The binder covers a patch of a NUDIX hydrolase from Chloroflexota where loops, strands and a short helical stretch meet, presenting aromatic and aliphatic side chains alongside acidic ones. All structures and binding effects described here are computed estimates that have not been tested by experiment.

Target sequence: MKFKRILANLLQQFVPLRWAFSMAVKLFAPRNTVGVMGAIFNNSGQVLLVEHVFRPQQPWGLPGGWVERGEDPAQTIQRELQEELNLAIAVRKLLFCEPQGDESLSSTPLGLAIVFYCRLIDEQSTISLDNAHSAYEVLSYEWMYPHRIEIDLSPQQRKAIYMGQIEFDKEKNVQITKS

Starting minibinder, 94 residues: SEEERRERIVRRAAREMRRIHAKYRRATTVEELRRVVEEFARLFRKYLREFPGLRGILREHERKLRRNASIEELREVIRAGVFVMALNMKPFLQ

Folding the sequences together gives this model.
Amino acid sequence: MKFKRILANLLQQFVPLRWAFSMAVKLFAPRNTVGVMGAIFNNSGQVLLVEHVFRPQQPWGLPGGWVERGEDPAQTIQRELQEELNLAIAVRKLLFCEPQGDESLSSTPLGLAIVFYCRLIDEQSTISLDNAHSAYEVLSYEWMYPHRIEIDLSPQQRKAIYMGQIEFDKEKNVQITKS
Amino acid sequence: SEEERRERIVRRAAREMRRIHAKYRRATTVEELRRVVEEFARLFRKYLREFPGLRGILREHERKLRRNASIEELREVIRAGVFVMALNMKPFLQ
Repeated sequence: MKFKRILANLLQQFVPLRWAFSMAVKLFAPRNTVGVMGAIFNNSGQVLLVEHVFRPQQPWGLPGGWVERGEDPAQTIQRELQEELNLAIAVRKLLFCEPQGDESLSSTPLGLAIVFYCRLIDEQSTISLDNAHSAYEVLSYEWMYPHRIEIDLSPQQRKAIYMGQIEFDKEKNVQITKS
Repeated sequence: SEEERRERIVRRAAREMRRIHAKYRRATTVEELRRVVEEFARLFRKYLREFPGLRGILREHERKLRRNASIEELREVIRAGVFVMALNMKPFLQ
């Protein structure tokens, strides 16, 4: 790969050439959407589910949104929860990152899904759906025990809740051991 | 300001939409679902001036009430109504 090493050296030395190469990369690089979801647990061990307006075939699911340009995915889920639900959360762990495709319409992935385990910061806080930014996007919410969920959820969301439950249980074991 | 006024209208309309949708979630009979369709039709009429794009889905709700629509047909029009109303409340759908 001698050519690539020579090109890298030229790019280091010549600012106009580096600019032109950077522009080409930005124009021709593959584009993917990045979505985030949060498995948010309260102290009771319930996970938060929301009913989305714009998902009529499978409206219930984990809260989330799209990562904006230049945004850390953990910041995305915190921002989305504050904007949609007026809810402050602590991001505790990345659970997984997988392709997110529309299996009903296409066999190719549409982008990436990033899923976090999160904890509710203030157990006394009340979810509010009454905000101007997204008042029309979420119809309702419910805190549910994972073992009592009968709502139709995608396999990816079920996996996220299962893995979140594992992390919640680990935290409770540490808490009990230290007390 | 006009932006603050629009934000108040959207918040109020969304609250009303969510209240009616809560009744939909509990509805199990044709009679209950027909009442939900009636409530959504009233909501769409109330906001038709602010959101003229609701005219089509309002007509669909009224049509289902004039017919012996099945449970499935009533549920479908209700879901479509929520979707269409939310689209009309988004800022870029003026």

At the start, binder helix 1 runs along the target from L129 to L139, while helix 4 rests on target V53, F54, Y136 and L139. Residues below belong to the binder unless assigned to the target. Each mutant is built on the current lead, the best design so far.

## Mutant 1: R11W

Problem: How does the R11W mutant bind compared with the starting design?

Solution: It is predicted to bind more weakly. R11, in helix 1, lies against target D130, N131 and A132. Tryptophan keeps target D130 and N131 but loses A132, as does the binder's E7. A new salt bridge from R18 to target D130 does not compensate. The rigid ring probably fits this loop less well than a flexible chain, and the swap is dropped.

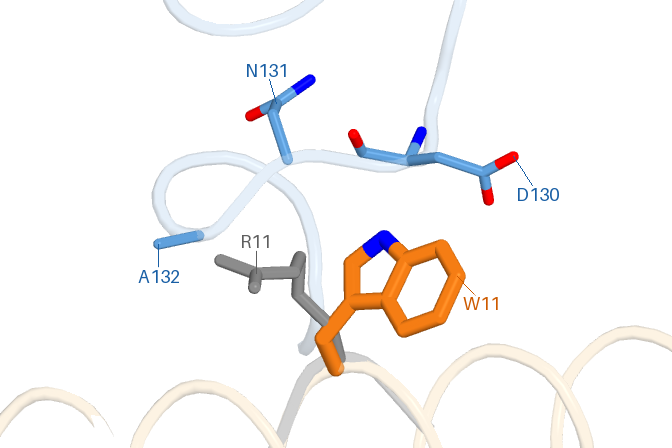
R11W beside target D130, N131 and A132, with the old side chain gray, the new one orange and target residues blue. Only one of the repeated predictions is pictured each time, with dashes for its possible hydrogen bonds; the description keeps to bonds found in a majority of the models.

## Mutant 2: H21I

Problem: Should H21I be considered a downgrade from the current lead?

Solution: Yes, a large predicted downgrade. H21, in helix 1, rests on target L139. With isoleucine the binder cannot be placed reliably, so its new contacts are unknown. A branched, nonpolar side chain may be a poor substitute for a flat, polar ring here. H21 stays.

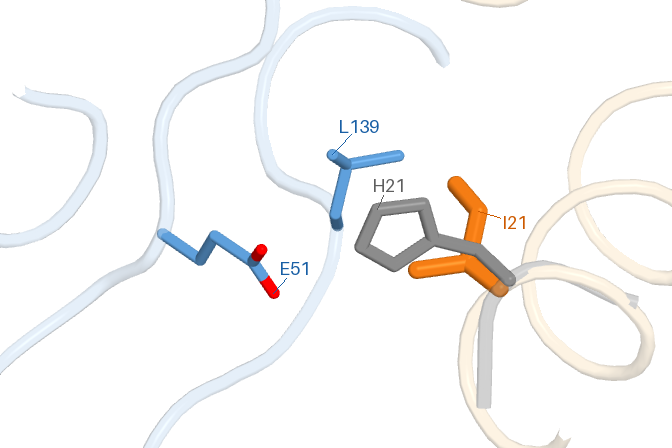
H21I overlaid on the earlier pose, with target E51 and L139.

## Mutant 3: R79W, M85L

Problem: Do R79W and M85L together sacrifice binding strength?

Solution: No, predicted strength improves. Both sit in helix 4. R79 only grazes target P56, whereas tryptophan spreads across target V53, P56, P59 and L139, a nonpolar surface suited to a broad ring. Position 85 makes no lasting contact before or after.

Elsewhere, E7 gains a hydrogen bond to target H133, V10 meets target A132 and M17 meets target L139. R11 leaves target N131, and R18 loses its hydrogen bond to the target's L129 backbone. The tryptophan's packing is a plausible explanation, but neither swap is tested alone. Both enter the current lead.

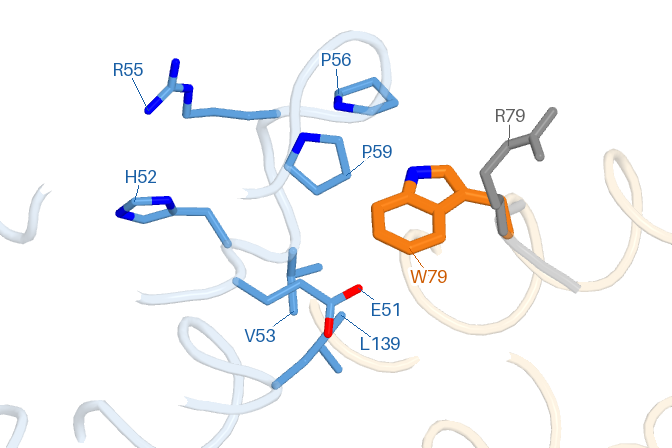
R79W among target residues including V53, P56, P59 and L139.

## Mutant 4: E7L, H21Y

Problem: What would you expect if E7L and H21Y were applied to the current lead?

Solution: Expect much weaker binding. In helix 1, leucine keeps E7's contact with target A132 but cannot hydrogen-bond to target H133. H21 in the current lead hydrogen-bonds to target E51 and touches target L139, and tyrosine does likewise. V10 and R11 both lose target A132, although new polar contacts form, including a salt bridge from R25 to target E142. The lost bond or the larger ring could be responsible. Neither swap is kept.

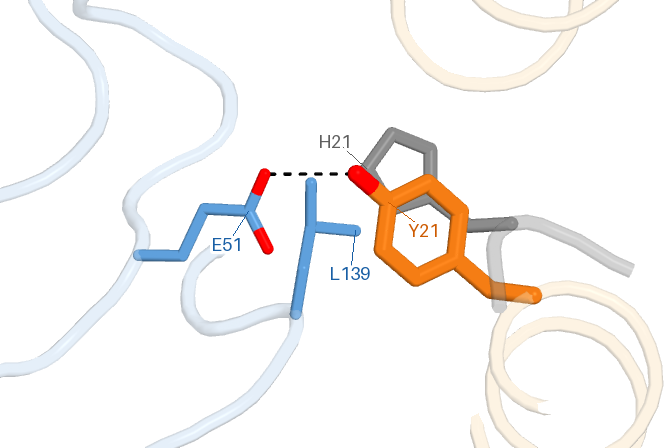
H21Y with target E51 and L139.

## Mutant 5: R15K, R18F, M89V

Problem: How does a mutant carrying R15K, R18F and M89V compare with the current lead?

Solution: It is predicted to bind far more weakly. In helix 1 of the current lead, R15 and R18 form salt bridges with target D130. R18 also lies against target L129 and L139 and hydrogen-bonds to the target's A135 backbone. M89, in helix 4, touches target Y136.

The mutant has no trustworthy placement. Phenylalanine cannot supply arginine's polar bonds, and lysine and valine both shorten the reach, so any of the swaps might contribute. All are discarded.

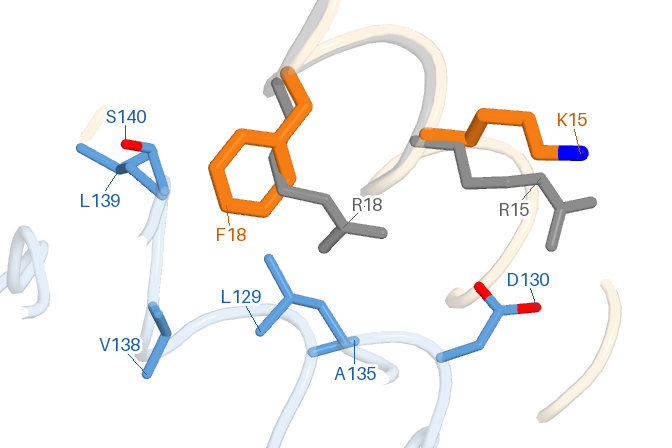
R18F and R15K overlaid on the earlier pose, near target L129, D130, A135 and L139.

## Mutant 6: E7R, F83Y

Problem: Is the E7R, F83Y mutant a downgrade from the current lead?

Solution: Yes, a modelled downgrade. Arginine preserves E7's packing against target A132 and its hydrogen bond to target H133. In helix 4, tyrosine sits on target F54 just as F83 does. These direct contacts do not explain the decline. The losses lie elsewhere: V10 leaves target A132, L93 leaves target H133, and R18 no longer pairs with target D130. Neither swap is carried forward.

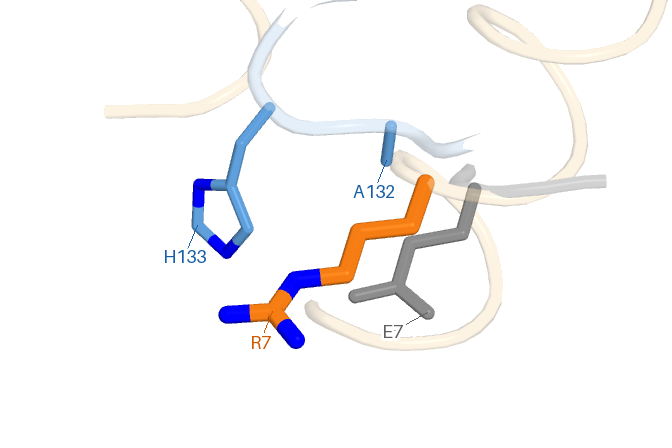
E7R with target A132 and H133.

## Mutant 7: H21N

Problem: Does H21N sacrifice binding strength?

Solution: Yes, a great deal of predicted strength is lost. Asparagine still hydrogen-bonds to target E51 and touches target L139, but lacks histidine's packing against that glutamate. The binder shifts, W79 loses target L139, and R18 trades its salt bridge with target D130 for a bond to the target's L129 backbone. A hydrogen bond alone seems insufficient, and the ring's shape probably helps seat the binder. H21 is retained.

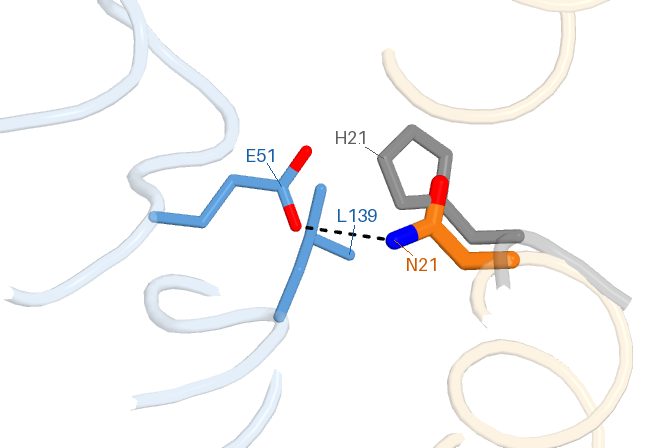
H21N with target E51 and L139.

## Mutant 8: E3R, H21Y, K90R

Problem: What would you expect from applying E3R, H21Y and K90R?

Solution: Expect far weaker binding. Position 3, early in helix 1, has no stable contact either way. Tyrosine retains histidine's contacts with target E51 and L139, and R90, in helix 4, adds target F54 to lysine's contact with target Y136. However, E7 loses its bond to target H133 and V10 loses target A132. Both mutants containing H21Y fare badly, which suggests that tyrosine is too large, although it is never tested alone. The current lead stands.

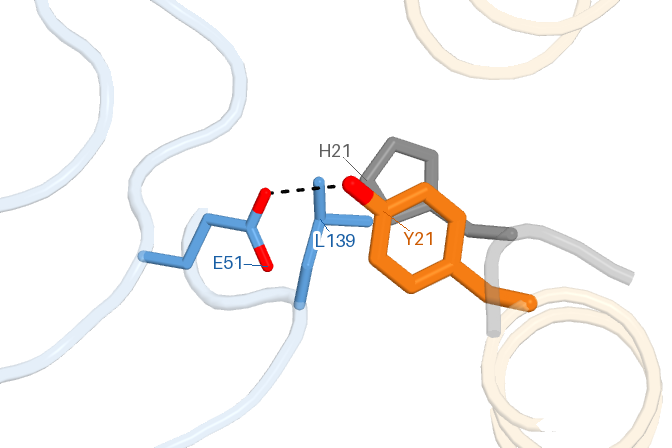
H21Y in this mutant, beside target E51 and L139.

## Mutant 9: E7D, L93N

Problem: How does the E7D, L93N mutant bind relative to the current lead?

Solution: It is computed to bind more weakly. Aspartate still touches target A132 but loses the hydrogen bond to target H133. L93, near the binder's C-terminus, covers target A132 and H133, whereas asparagine makes no lasting contact. R11 picks up target N131 and P91 picks up target Y136, but R18's salt bridge to target D130 goes. Shorter reach at 7 and lost nonpolar packing at 93 may both matter. Both swaps are dropped.

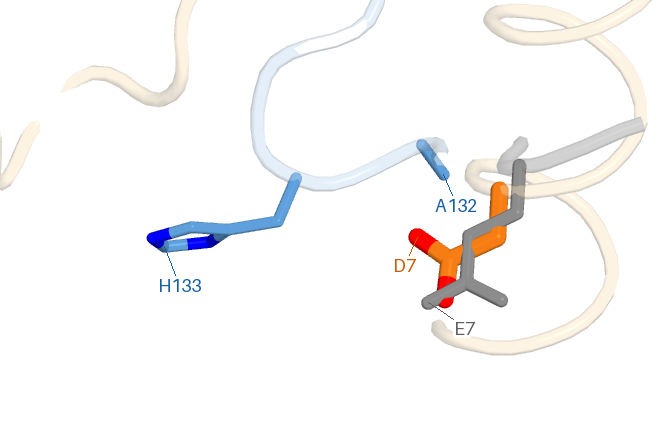
E7D with target A132 and H133.

## Mutant 10: V82M

Problem: Should V82M count as a downgrade from the current lead?

Solution: No, a predicted upgrade. V82, in helix 4, touches target V53 and L139, and methionine keeps only the latter. Around it, W79 gains target E51, A14 moves from target A135 to Y136, and R18 exchanges its salt bridge with target D130 for a bond to the target's L129 backbone. The longer, flexible side chain may let its neighbours settle better, though the contacts offer no clear cause. V82M joins the current lead.

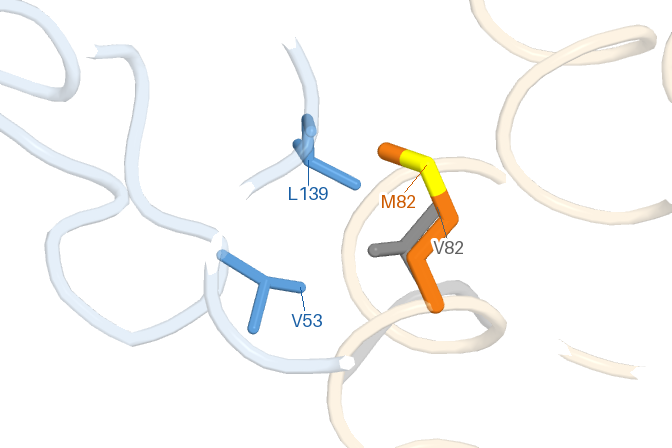
V82M with target V53 and L139.

## Mutant 11: E7R, W79R, K90R

Problem: Do E7R, W79R and K90R sacrifice binding strength?

Solution: Yes, predicted strength falls sharply. W79 lies against target E51, V53, P56, P59 and L139 and hydrogen-bonds to the target's V53 backbone. Arginine holds none of these. R7 here loses target A132 and H133, as does L93, while R90 stays on target Y136. Uncovering the largely nonpolar patch is probably costly, but the damage cannot be assigned to one swap. None is kept.

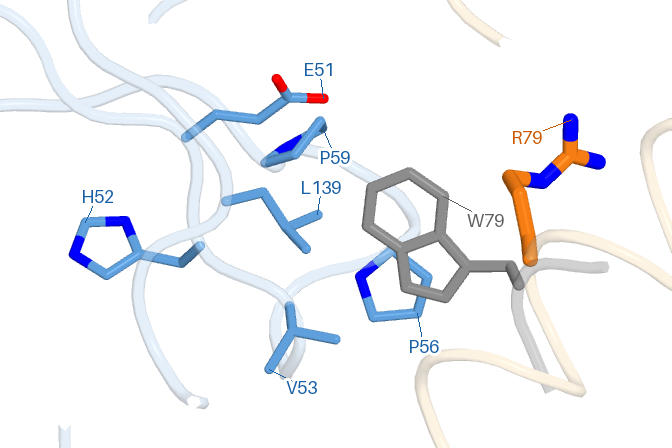
W79R with target residues including E51, V53, P56, P59 and L139.

## Mutant 12: E3Q, I20V, P91E

Problem: What would you expect if E3Q, I20V and P91E were introduced?

Solution: Expect stronger binding, probably. None of the original residues holds the target steadily. In helix 1, Q3 just brushes target H133, while V20, like E91 in helix 4, has no lasting contact. Elsewhere, A86 gains target V53, L93 gains target Y136, A14 returns from target Y136 to A135, and W79 loses target E51. The benefit looks indirect. Removing a proline might steady helix 4, but no swap is isolated. All three enter the current lead.

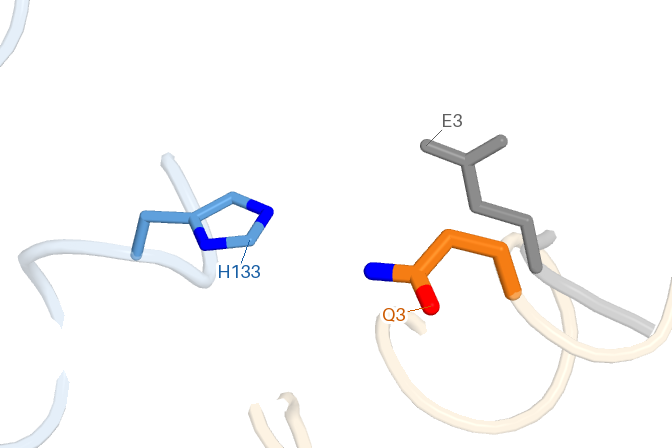
E3Q with target H133.

## Mutant 13: R25A

Problem: How does the R25A mutant bind compared with the current lead?

Solution: It is predicted to bind about equally well. R25, in helix 1, forms a salt bridge with target E142, and alanine leaves no stable contact. The bridge appears dispensable, perhaps because water competes well for these charges. With no gain, the current lead keeps R25.

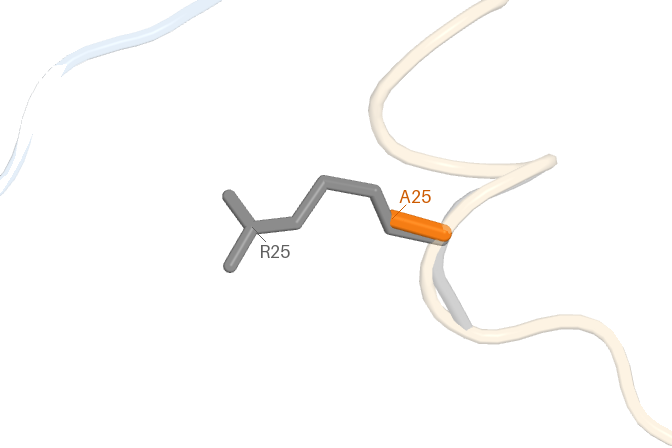
R25A with the old binder overlaid on the new pose and no target residue near enough to draw.

## Mutant 14: V10F, V30P

Problem: Is the V10F, V30P mutant a downgrade from the current lead?

Solution: Yes, a severe predicted downgrade. V10, in helix 1, sits against target A132, while V30, in helix 2, has no regular target contact. The mutant yields no dependable binding position. Phenylalanine could crowd the interface, proline could disrupt helix 2, or both. Neither is adopted.

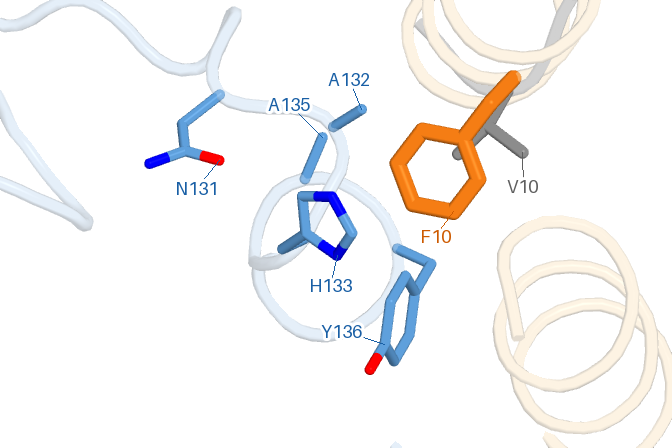
V10F overlaid on the earlier pose, near target A132, H133, A135 and Y136.

## Mutant 15: R11M

Problem: Does R11M sacrifice binding strength?

Solution: No, predicted strength is roughly preserved. Methionine lies against target D130 and A132 as arginine does, although V10 loses target A132, M17 loses target Y136, and R15 loses its salt bridge to target D130. Taken with R11W, this suggests that a slim, flexible chain matters more here than charge. The current lead keeps R11.

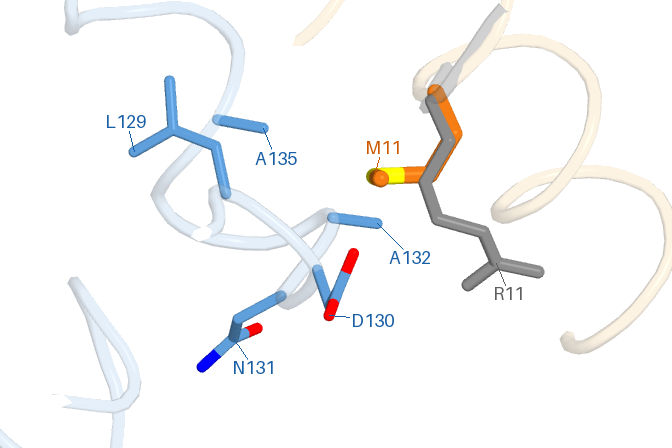
R11M with target residues including D130, N131 and A132.

## What this target wants

The best design is mutant 12, which carries E3Q, I20V, R79W, V82M, M85L and P91E. It is predicted to bind far better than the start, and its interface is modelled with confidence.

Final sequence: SEQERRERIVRRAAREMRRVHAKYRRATTVEELRRVVEEFARLFRKYLREFPGLRGILREHERKLRRNASIEELREVIWAGMFVLALNMKEFLQ

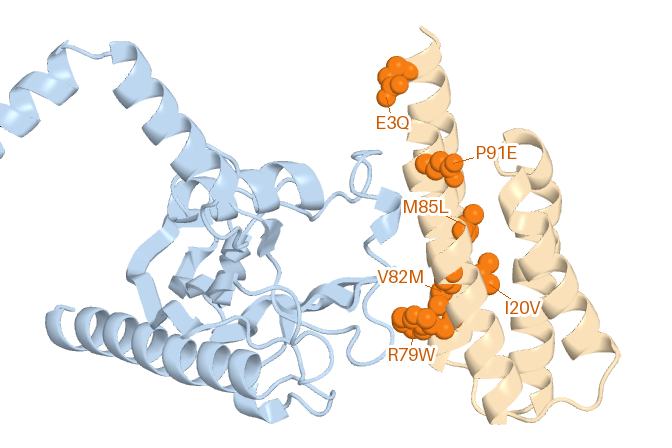
The final complex, with the target pale blue, the binder pale orange and side chains that differ from the start as orange spheres.

On helix 4, the predictions favor broad nonpolar coverage: tryptophan at 79 over target V53, P56, P59 and L139, and methionine at 82 against target L139. F83, A86 and L87 cover target F54, while M89, K90 and nearby L93 gather around target Y136.

On helix 1, they favor close fit and well-placed polar groups. Histidine at 21, against target E51 and L139, is preferred to every replacement tried. The best design also keeps E7 bonded to target H133, a small V10 on target A132, R15 paired with target D130, and R18 bonded to the target's backbone, though these positions change only in combinations. Position 11 accepts arginine or methionine, and position 25 can do without its salt bridge.

The predictions argue against isoleucine or asparagine at 21 and tryptophan at 11. Less certainly, because the evidence comes from combined swaps, they discourage tyrosine at 21, phenylalanine at 10 or 18, arginine at 79, asparagine at 93 and proline within helix 2.